Mutating a minibinder against a precorrin-2 dehydrogenase family protein

The target is a precorrin-2 dehydrogenase/sirohydrochlorin ferrochelatase family protein from Thiomicrorhabdus chilensis.

Target sequence: MEHLPILVNLKGKHCLVVGGGEEAANKADLLIRAGAILTVIAPHMSEAMRKHLSAGHIVWDIEQFSAEAMSHVPRPCFVVSVAENASINRAVARYCQQHHILVSLLGEREQSNFLFFNED

Starting binder sequence: GEEEEEEEEEEEEEEGEEELQKALSIFAKMQEMLAKNPNSFEEVRKILKKDKKLFSRLIDNFSKLGLLMIFIFPKISQ

Predicted complex (target, then binder):
């Protein structure tokens, strides 16, 4: 069995989203609705993501992702990366592999540990 | 008004429990299909992509309990 559908309890759990665009906001919405405590690392945010910030649902870490940035982010149980830059996605994947954190990288299914059901 | 909102909340709560039981049943069936035949993975995804209303209802019901639906698979070193 290579793929397992699971229900994961995220209420009160820390999650990280890397990226601030529209797709990042869509993934953030799913995590927020499940009750996750969400940090977003991104230098800029779309209007959709800023709505999450204004509603008090996310903590915004205003910077580009790096391994160093993770020193002040609570250890996430899940990381979702929707960065526009492939080198950022690679850095996220490397960090998560080194630290045994489950990661979903948009557009990089082969390097991801989990997929959202609504992803192609 | 206010009384109508209260009544709707009680009805939604009752319907929510019924909907949650349906969502759990559907999820359990997906798990069973994949346990019996891992090749069902793409078929399960096709079903959920085709029936977007079903997919949204599953998400809504599980989110109320703090649950996220995902596909997980090990990324053990190749």
């Amino acid at each position: 069995m290579e793929h397992l559908p699971i229900l994961v309890n995220l209420k009160g759990k820390h999650c990280l989203v890397v990226g601030g665009g529209e797709e990042a906001a869509n993934k953030a919405d799913l995590l927020i609705r499940a009750g996750a405590i969400l940090t977003v690392i991104a230098p800029h945010m779309s209007e959709a993501m800023r709505k999450h910030l204004s509603a008090g649902h996310i903590v915004w870490d205003i910077e580009q992702f790096s391994a160093e940035a993770m020193s002040h982010v609570p250890r996430p149980c899940f990381v979702v990366s929707v960065a526009e830059n492939a080198s950022i996605n690679r850095a996220v994947a490397r960090y998560c592999q080194q630290h045994h954190i489950l990661v979903s990288l948009l557009g990089e299914r082969e390097q991801s540990n989990f997929l959202f059901f609504n992803e192609d | 008004g206010e009384e109508e909102e209260e009544e709707e909340e009680e009805e939604e709560e009752e319907e929510g429990e019924e909907e949650l039981q349906k969502a759990l049943s559907i999820f359990a069936k997906m798990q069973e299909m994949l346990a019996k035949n891992p090749n069902s993975f793409e078929e399960v995804r096709k079903i959920l992509k085709k029936d977007k209303k079903l997919f949204s209802r599953l998400i809504d019901n599980f989110s109320k309990l703090g649950l996220l639906m995902i596909f997980i698979f090990p990324k053990i070193s190749q």

Every structure and every change in binding described here is a computed prediction, not a measurement.

1. What does L67→Y do in the binder's strand? Predicted affinity is essentially unchanged, so the starting design remains the parent sequence. Leucine lies against target L7 and N9, and tyrosine keeps both while adding V8. Elsewhere, binder K49 loses touch with target D120. The ring appears to fit without a net benefit.

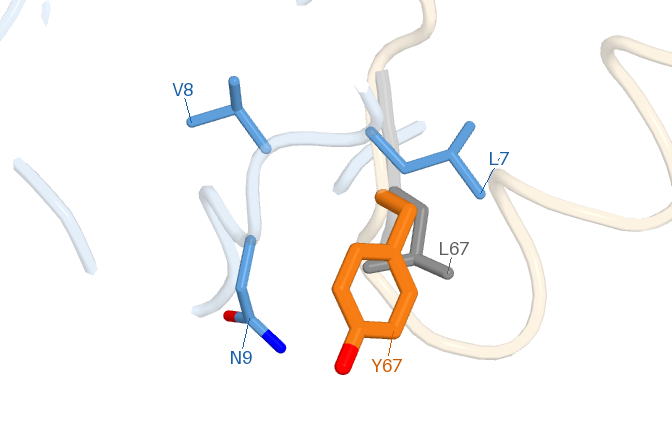
Binder L67→Y, with the old side chain in gray, the new one in orange, and target L7, V8 and N9 in blue. Dashes in these pictures mark polar contacts in a single prediction; some don't hold up in repeat predictions, and the text doesn't count them.

2. How do S63→K in the binder's third helix and L68→Y in its strand fare together? Predicted affinity decreases sharply, and both are dropped. In the parent sequence, S63 touches target R33, while L68 sits among target L10, L30 and F116. The mutant cannot be placed reliably, so any explanation is tentative: lysine may repel the arginine, or tyrosine may be too bulky and polar for that hydrophobic patch.

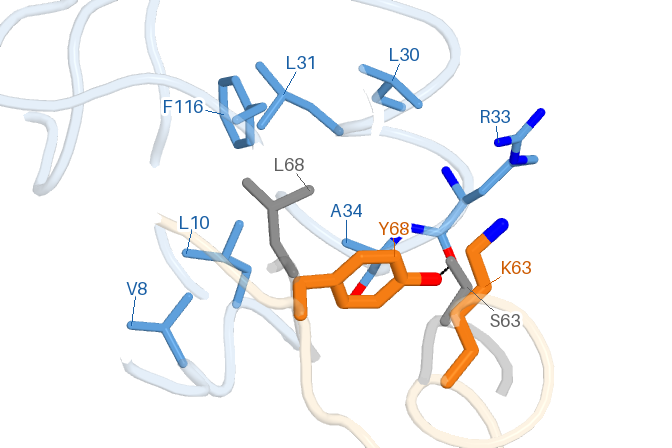
Binder L68→Y and S63→K with target L10, L30, R33 and F116.

3. What follows from A23→G in the binder's first helix and F73→E in its strand? The calculation disfavors the pair, and the parent sequence stands. A23 has no consistent target contact, whereas F73 lies against target H3 and S112 through L115. The new binding geometry is uncertain. Glycine could destabilize the helix, and glutamate could bring a charge into partly hydrophobic surroundings.

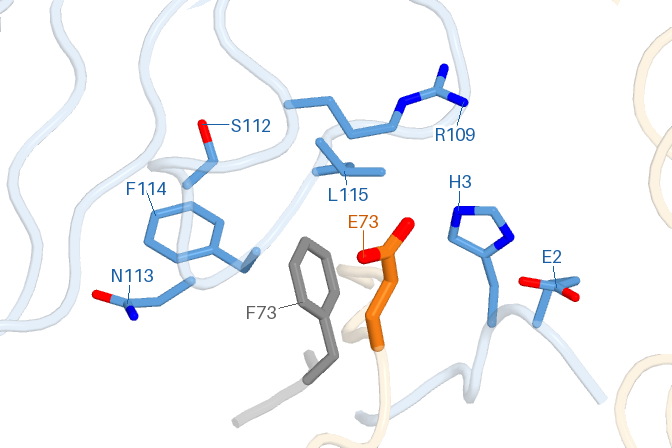
Binder F73→E with target H3, N113, F114 and L115.

4. How does the binder respond to F41→H in its second helix with L68→I? Predicted affinity decreases, and neither mutation is kept. F41 ordinarily contacts target H3 and L115, but the mutant has no dependable bound model for comparison. Histidine's polarity may be unwelcome, or isoleucine's branch near the backbone may fit poorly by target L10 and F116.

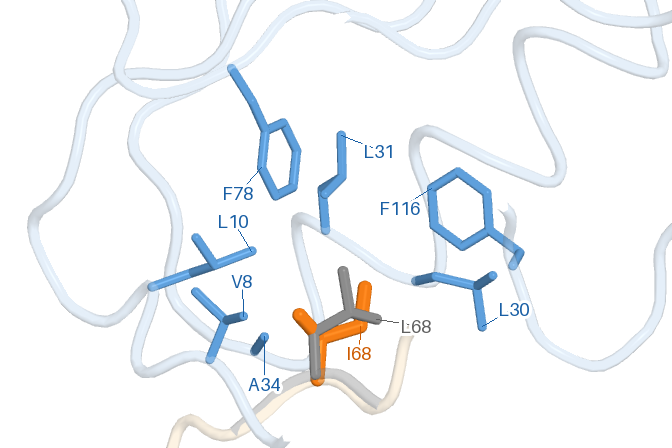
Binder L68→I with target V8, L10, L30 and F116.

5. What happens with F73→A and P74→V, neighbors in the binder's strand? Predicted affinity increases, and both enter the parent sequence. A73 gives up most of the ring's contacts but keeps the backbone hydrogen bond to target N113 and touches M1. Where proline only grazes target E2, V74 forms a backbone hydrogen bond with it and rests against target L4. Binder I76 also gains contact with target E2, and binder R45 bonds to the backbone of target F116. Valine has the backbone NH that proline lacks, which plausibly extends the strand pairing, though neither mutation is tested alone.

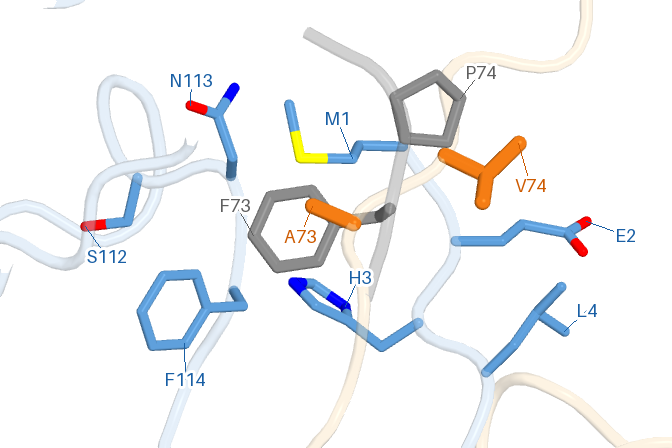
Binder F73→A and P74→V with target M1, E2, L4 and N113.

6. Does D60→Y in the binder's third helix make a difference? The calculation shows no clear preference, so aspartate stays. D60 forms a salt bridge with target R33, while tyrosine finds no lasting partner. This suggests that the bridge contributes little.

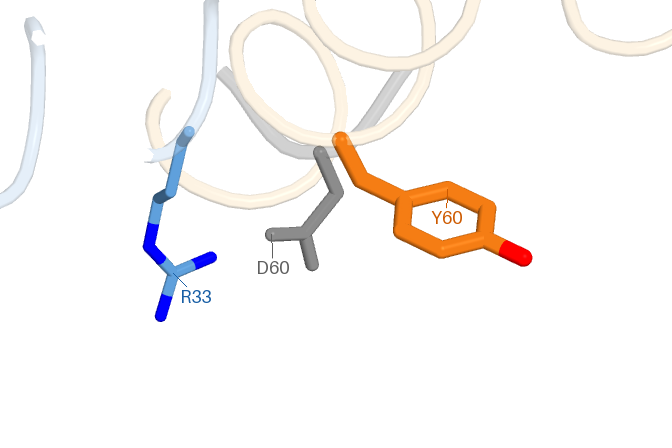
Binder D60→Y with target R33.

7. What is the effect of L34→Y and R45→F, in the binder's first and second helices? They are strongly disfavored by the calculation and discarded. Position 34 shifts from target P5 to H3 and L4. F45 lies against target F117, E119 and D120, but cannot reproduce arginine's hydrogen bonds to the backbone of target F116 and E119. Binder F41 and V74 also lose contact with target L115 and L4, respectively. Either the missing bonds or the disturbed packing could be responsible.

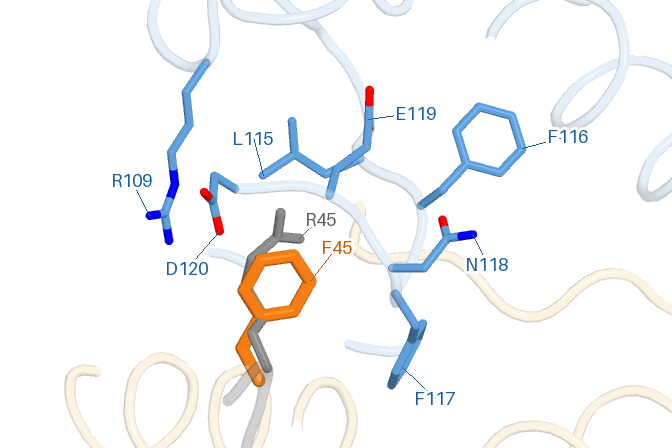
Binder R45→F with target F116, F117, E119 and D120.

8. What if L67→Y is paired with F27→L in the binder's first helix? A large decrease in predicted affinity rules the pair out. Y67 makes the same contacts as in step 1, but L27 fails to hold the phenylalanine's contacts with target P5, I6 and L7. Binder L68 also loses target L30. Since Y67 is neutral in the starting design, the missing ring at 27 is the likelier cause.

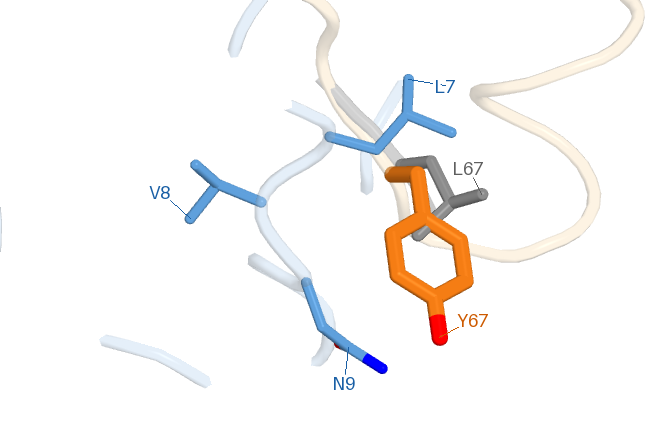
Binder L67→Y with target L7, V8 and N9.

9. How does the binder fare with R45→P alongside D60→Y? Predicted affinity decreases steeply, and the parent sequence is retained. No trustworthy bound arrangement emerges, but D60→Y alone is neutral in step 6, which points to the proline. It cannot make arginine's hydrogen bonds to the target backbone and may also distort the second helix.

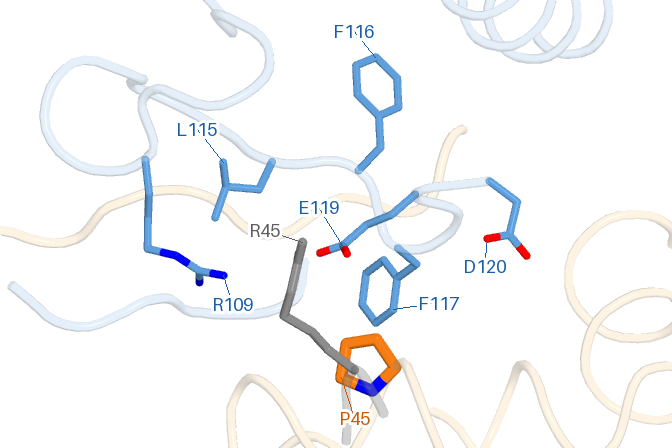
Binder R45→P with target R109, F116 and E119.

10. What comes of I59→T in the binder's third helix? The calculation favors it, and T59 joins the parent sequence. Isoleucine rests on target L30, whereas the smaller, more polar threonine only brushes L30 and R33. Meanwhile binder F27 gains contact with target F117, and binder V74 with target E2. The binder may settle a little differently, but the local contacts do not explain the gain.

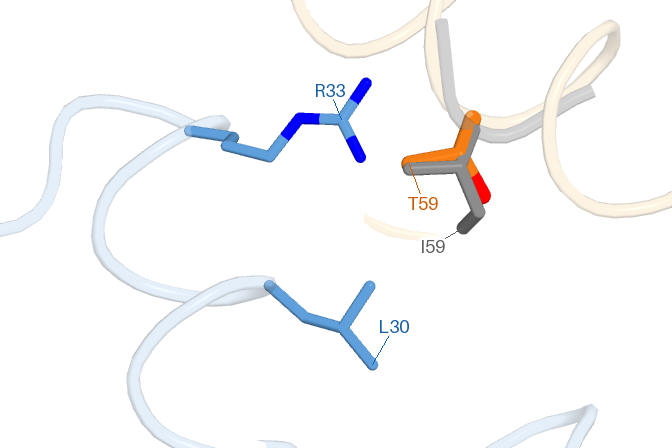
Binder I59→T with target L30 and R33.

11. Where do R45→Y and K49→V, both in the binder's second helix, lead? Predicted affinity decreases, so neither is carried forward. Y45 keeps hydrogen bonds to the backbone of target F116 and E119 and adds one to D120. V49, however, loses the salt bridge that lysine makes with target D120 in this parent sequence, and merely skims F117 through E119. That loss may matter, or tyrosine may be a poor substitute for flexible, charged arginine.

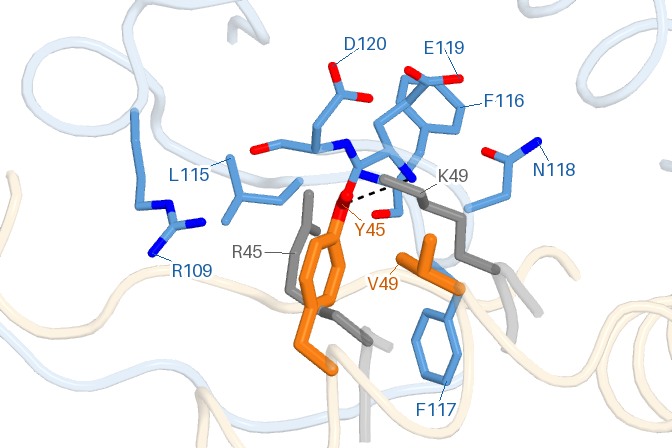
Binder R45→Y and K49→V with target F116, F117, E119 and D120.

12. What results from combining L34→V with L67→Y in the binder? Predicted affinity increases, and this becomes the parent sequence. V34 preserves leucine's contact with target P5, and Y67 again adds target V8. Binder V44 now reaches target F117, and the backbone of binder L65 hydrogen-bonds to target N9. The smaller valine may let the helices sit closer, but it is never tested alone, and the gain may need both mutations.

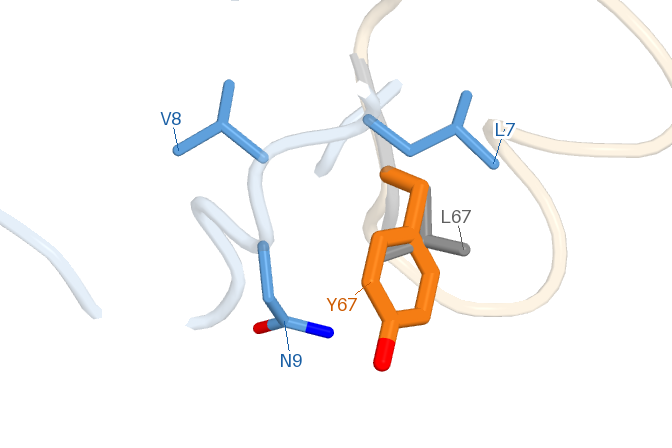
Binder L67→Y beside target L7, V8 and N9.

13. How do the binder's helices take F27→I with F41→S? The calculation heavily disfavors this step, and it is set aside. F27 spans target P5, I6, L7 and F117, while isoleucine scarcely reaches F117. F41 lies against target H3 and R109, while serine has only glancing contact with E2 and H3. The new contacts of binder V44 and L65 vanish too, as does that of L68 with target F116. Both rings probably fill space that these smaller residues cannot, though their shares are unknown.

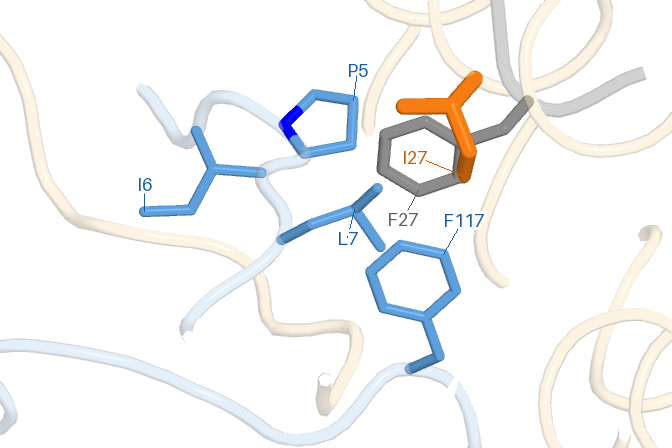
Binder F27→I with target P5, I6, L7 and F117.

14. What do L68→M and I72→L do in the binder's strand? Predicted affinity stays about level, and the parent sequence is unchanged. The backbone hydrogen bonds to target V8 and L4 survive. M68 adds target L30, L31 and F78 to its contacts, while L72 keeps target I6 but loses its packing against L4. The effects may cancel, or each may be small.

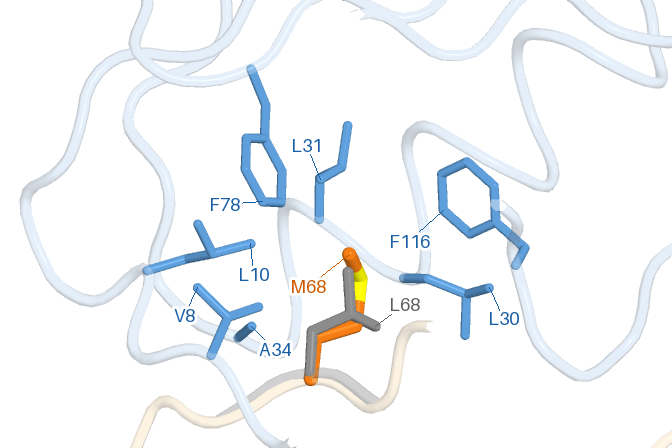
Binder L68→M with target L10, L30, L31, F78 and F116.

15. What about F41→L with F62→M in the binder's third helix? Predicted affinity decreases greatly, and both are rejected. L41 retains target H3 but loses R109, and M62 still touches target L7. Binder L65 loses its hydrogen bond to target N9, although binder K49 gains contact with target D120. These modest shifts do not fully explain the drop; flat aromatic faces may pack better at one or both sites.

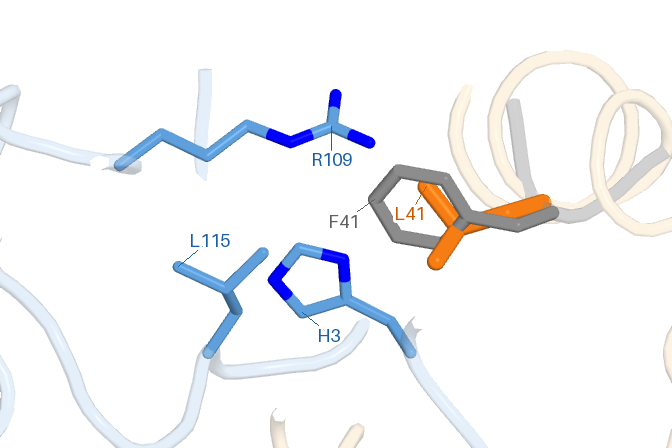
Binder F41→L with target H3, R109 and L115.

16. What is the outcome of F27→T together with E42→A in the binder's second helix? The pair is strongly disfavored by the calculation and is not adopted. Its placement on the target is unreliable. Threonine presumably cannot cover the hydrophobic surface under F27, and alanine cannot form E42's salt bridge with target R109, so either could contribute.

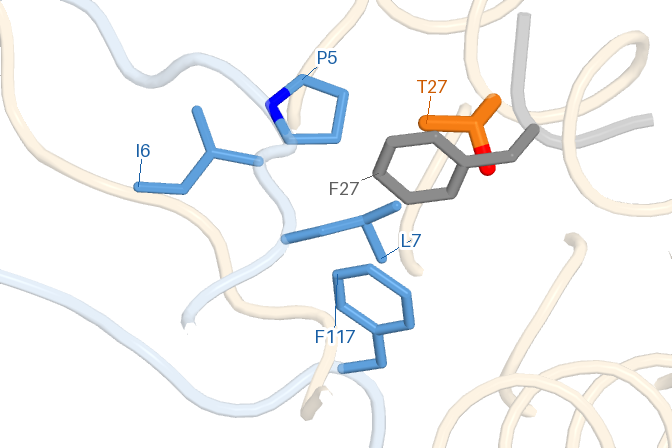
Binder F27→T with target P5, I6, L7 and F117.

The best design comes from step 12 and carries L34→V, I59→T, L67→Y, F73→A and P74→V. Its predicted affinity is far above that of the starting design, and its interface is modelled with confidence.

Final binder sequence: GEEEEEEEEEEEEEEGEEELQKALSIFAKMQEMVAKNPNSFEEVRKILKKDKKLFSRLTDNFSKLGYLMIFIAVKISQ

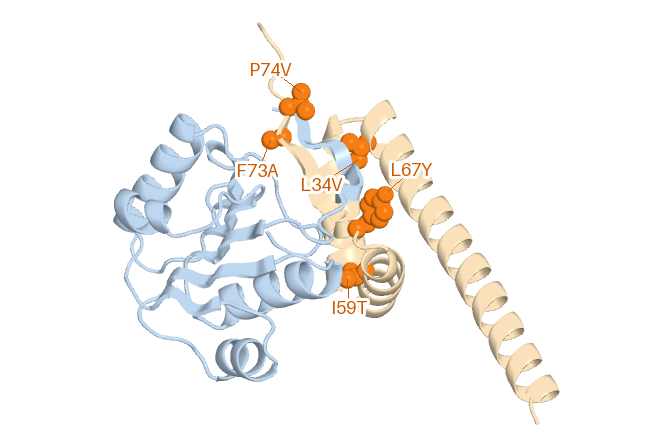
The final complex, with the target in pale blue, the binder in pale orange and the side chains that differ from the start as orange spheres.

Against this target, the predictions favor a binder strand that pairs with the target backbone: binder positions 66, 68, 70, 72 and 74 bond to target L10, V8, I6, L4 and E2, while 71 and 73 bond to target L115 and N113. Hydrophobic side chains suit this strand, with leucine or methionine at 68, and alanine and valine at 73 and 74 in preference to phenylalanine and proline.

In the binder's helices, the predictions favor phenylalanine at 27, 41 and 62, covering target H3, P5 through L7, R109 and F117, and arginine at 45 to reach the target backbone. They also favor threonine at 59, and valine at 34 together with Y67, while the D60 salt bridge appears dispensable. The mutations to avoid are those that remove these three rings, replace R45 or put tyrosine at 34 or 68, although all of that evidence comes from paired mutations.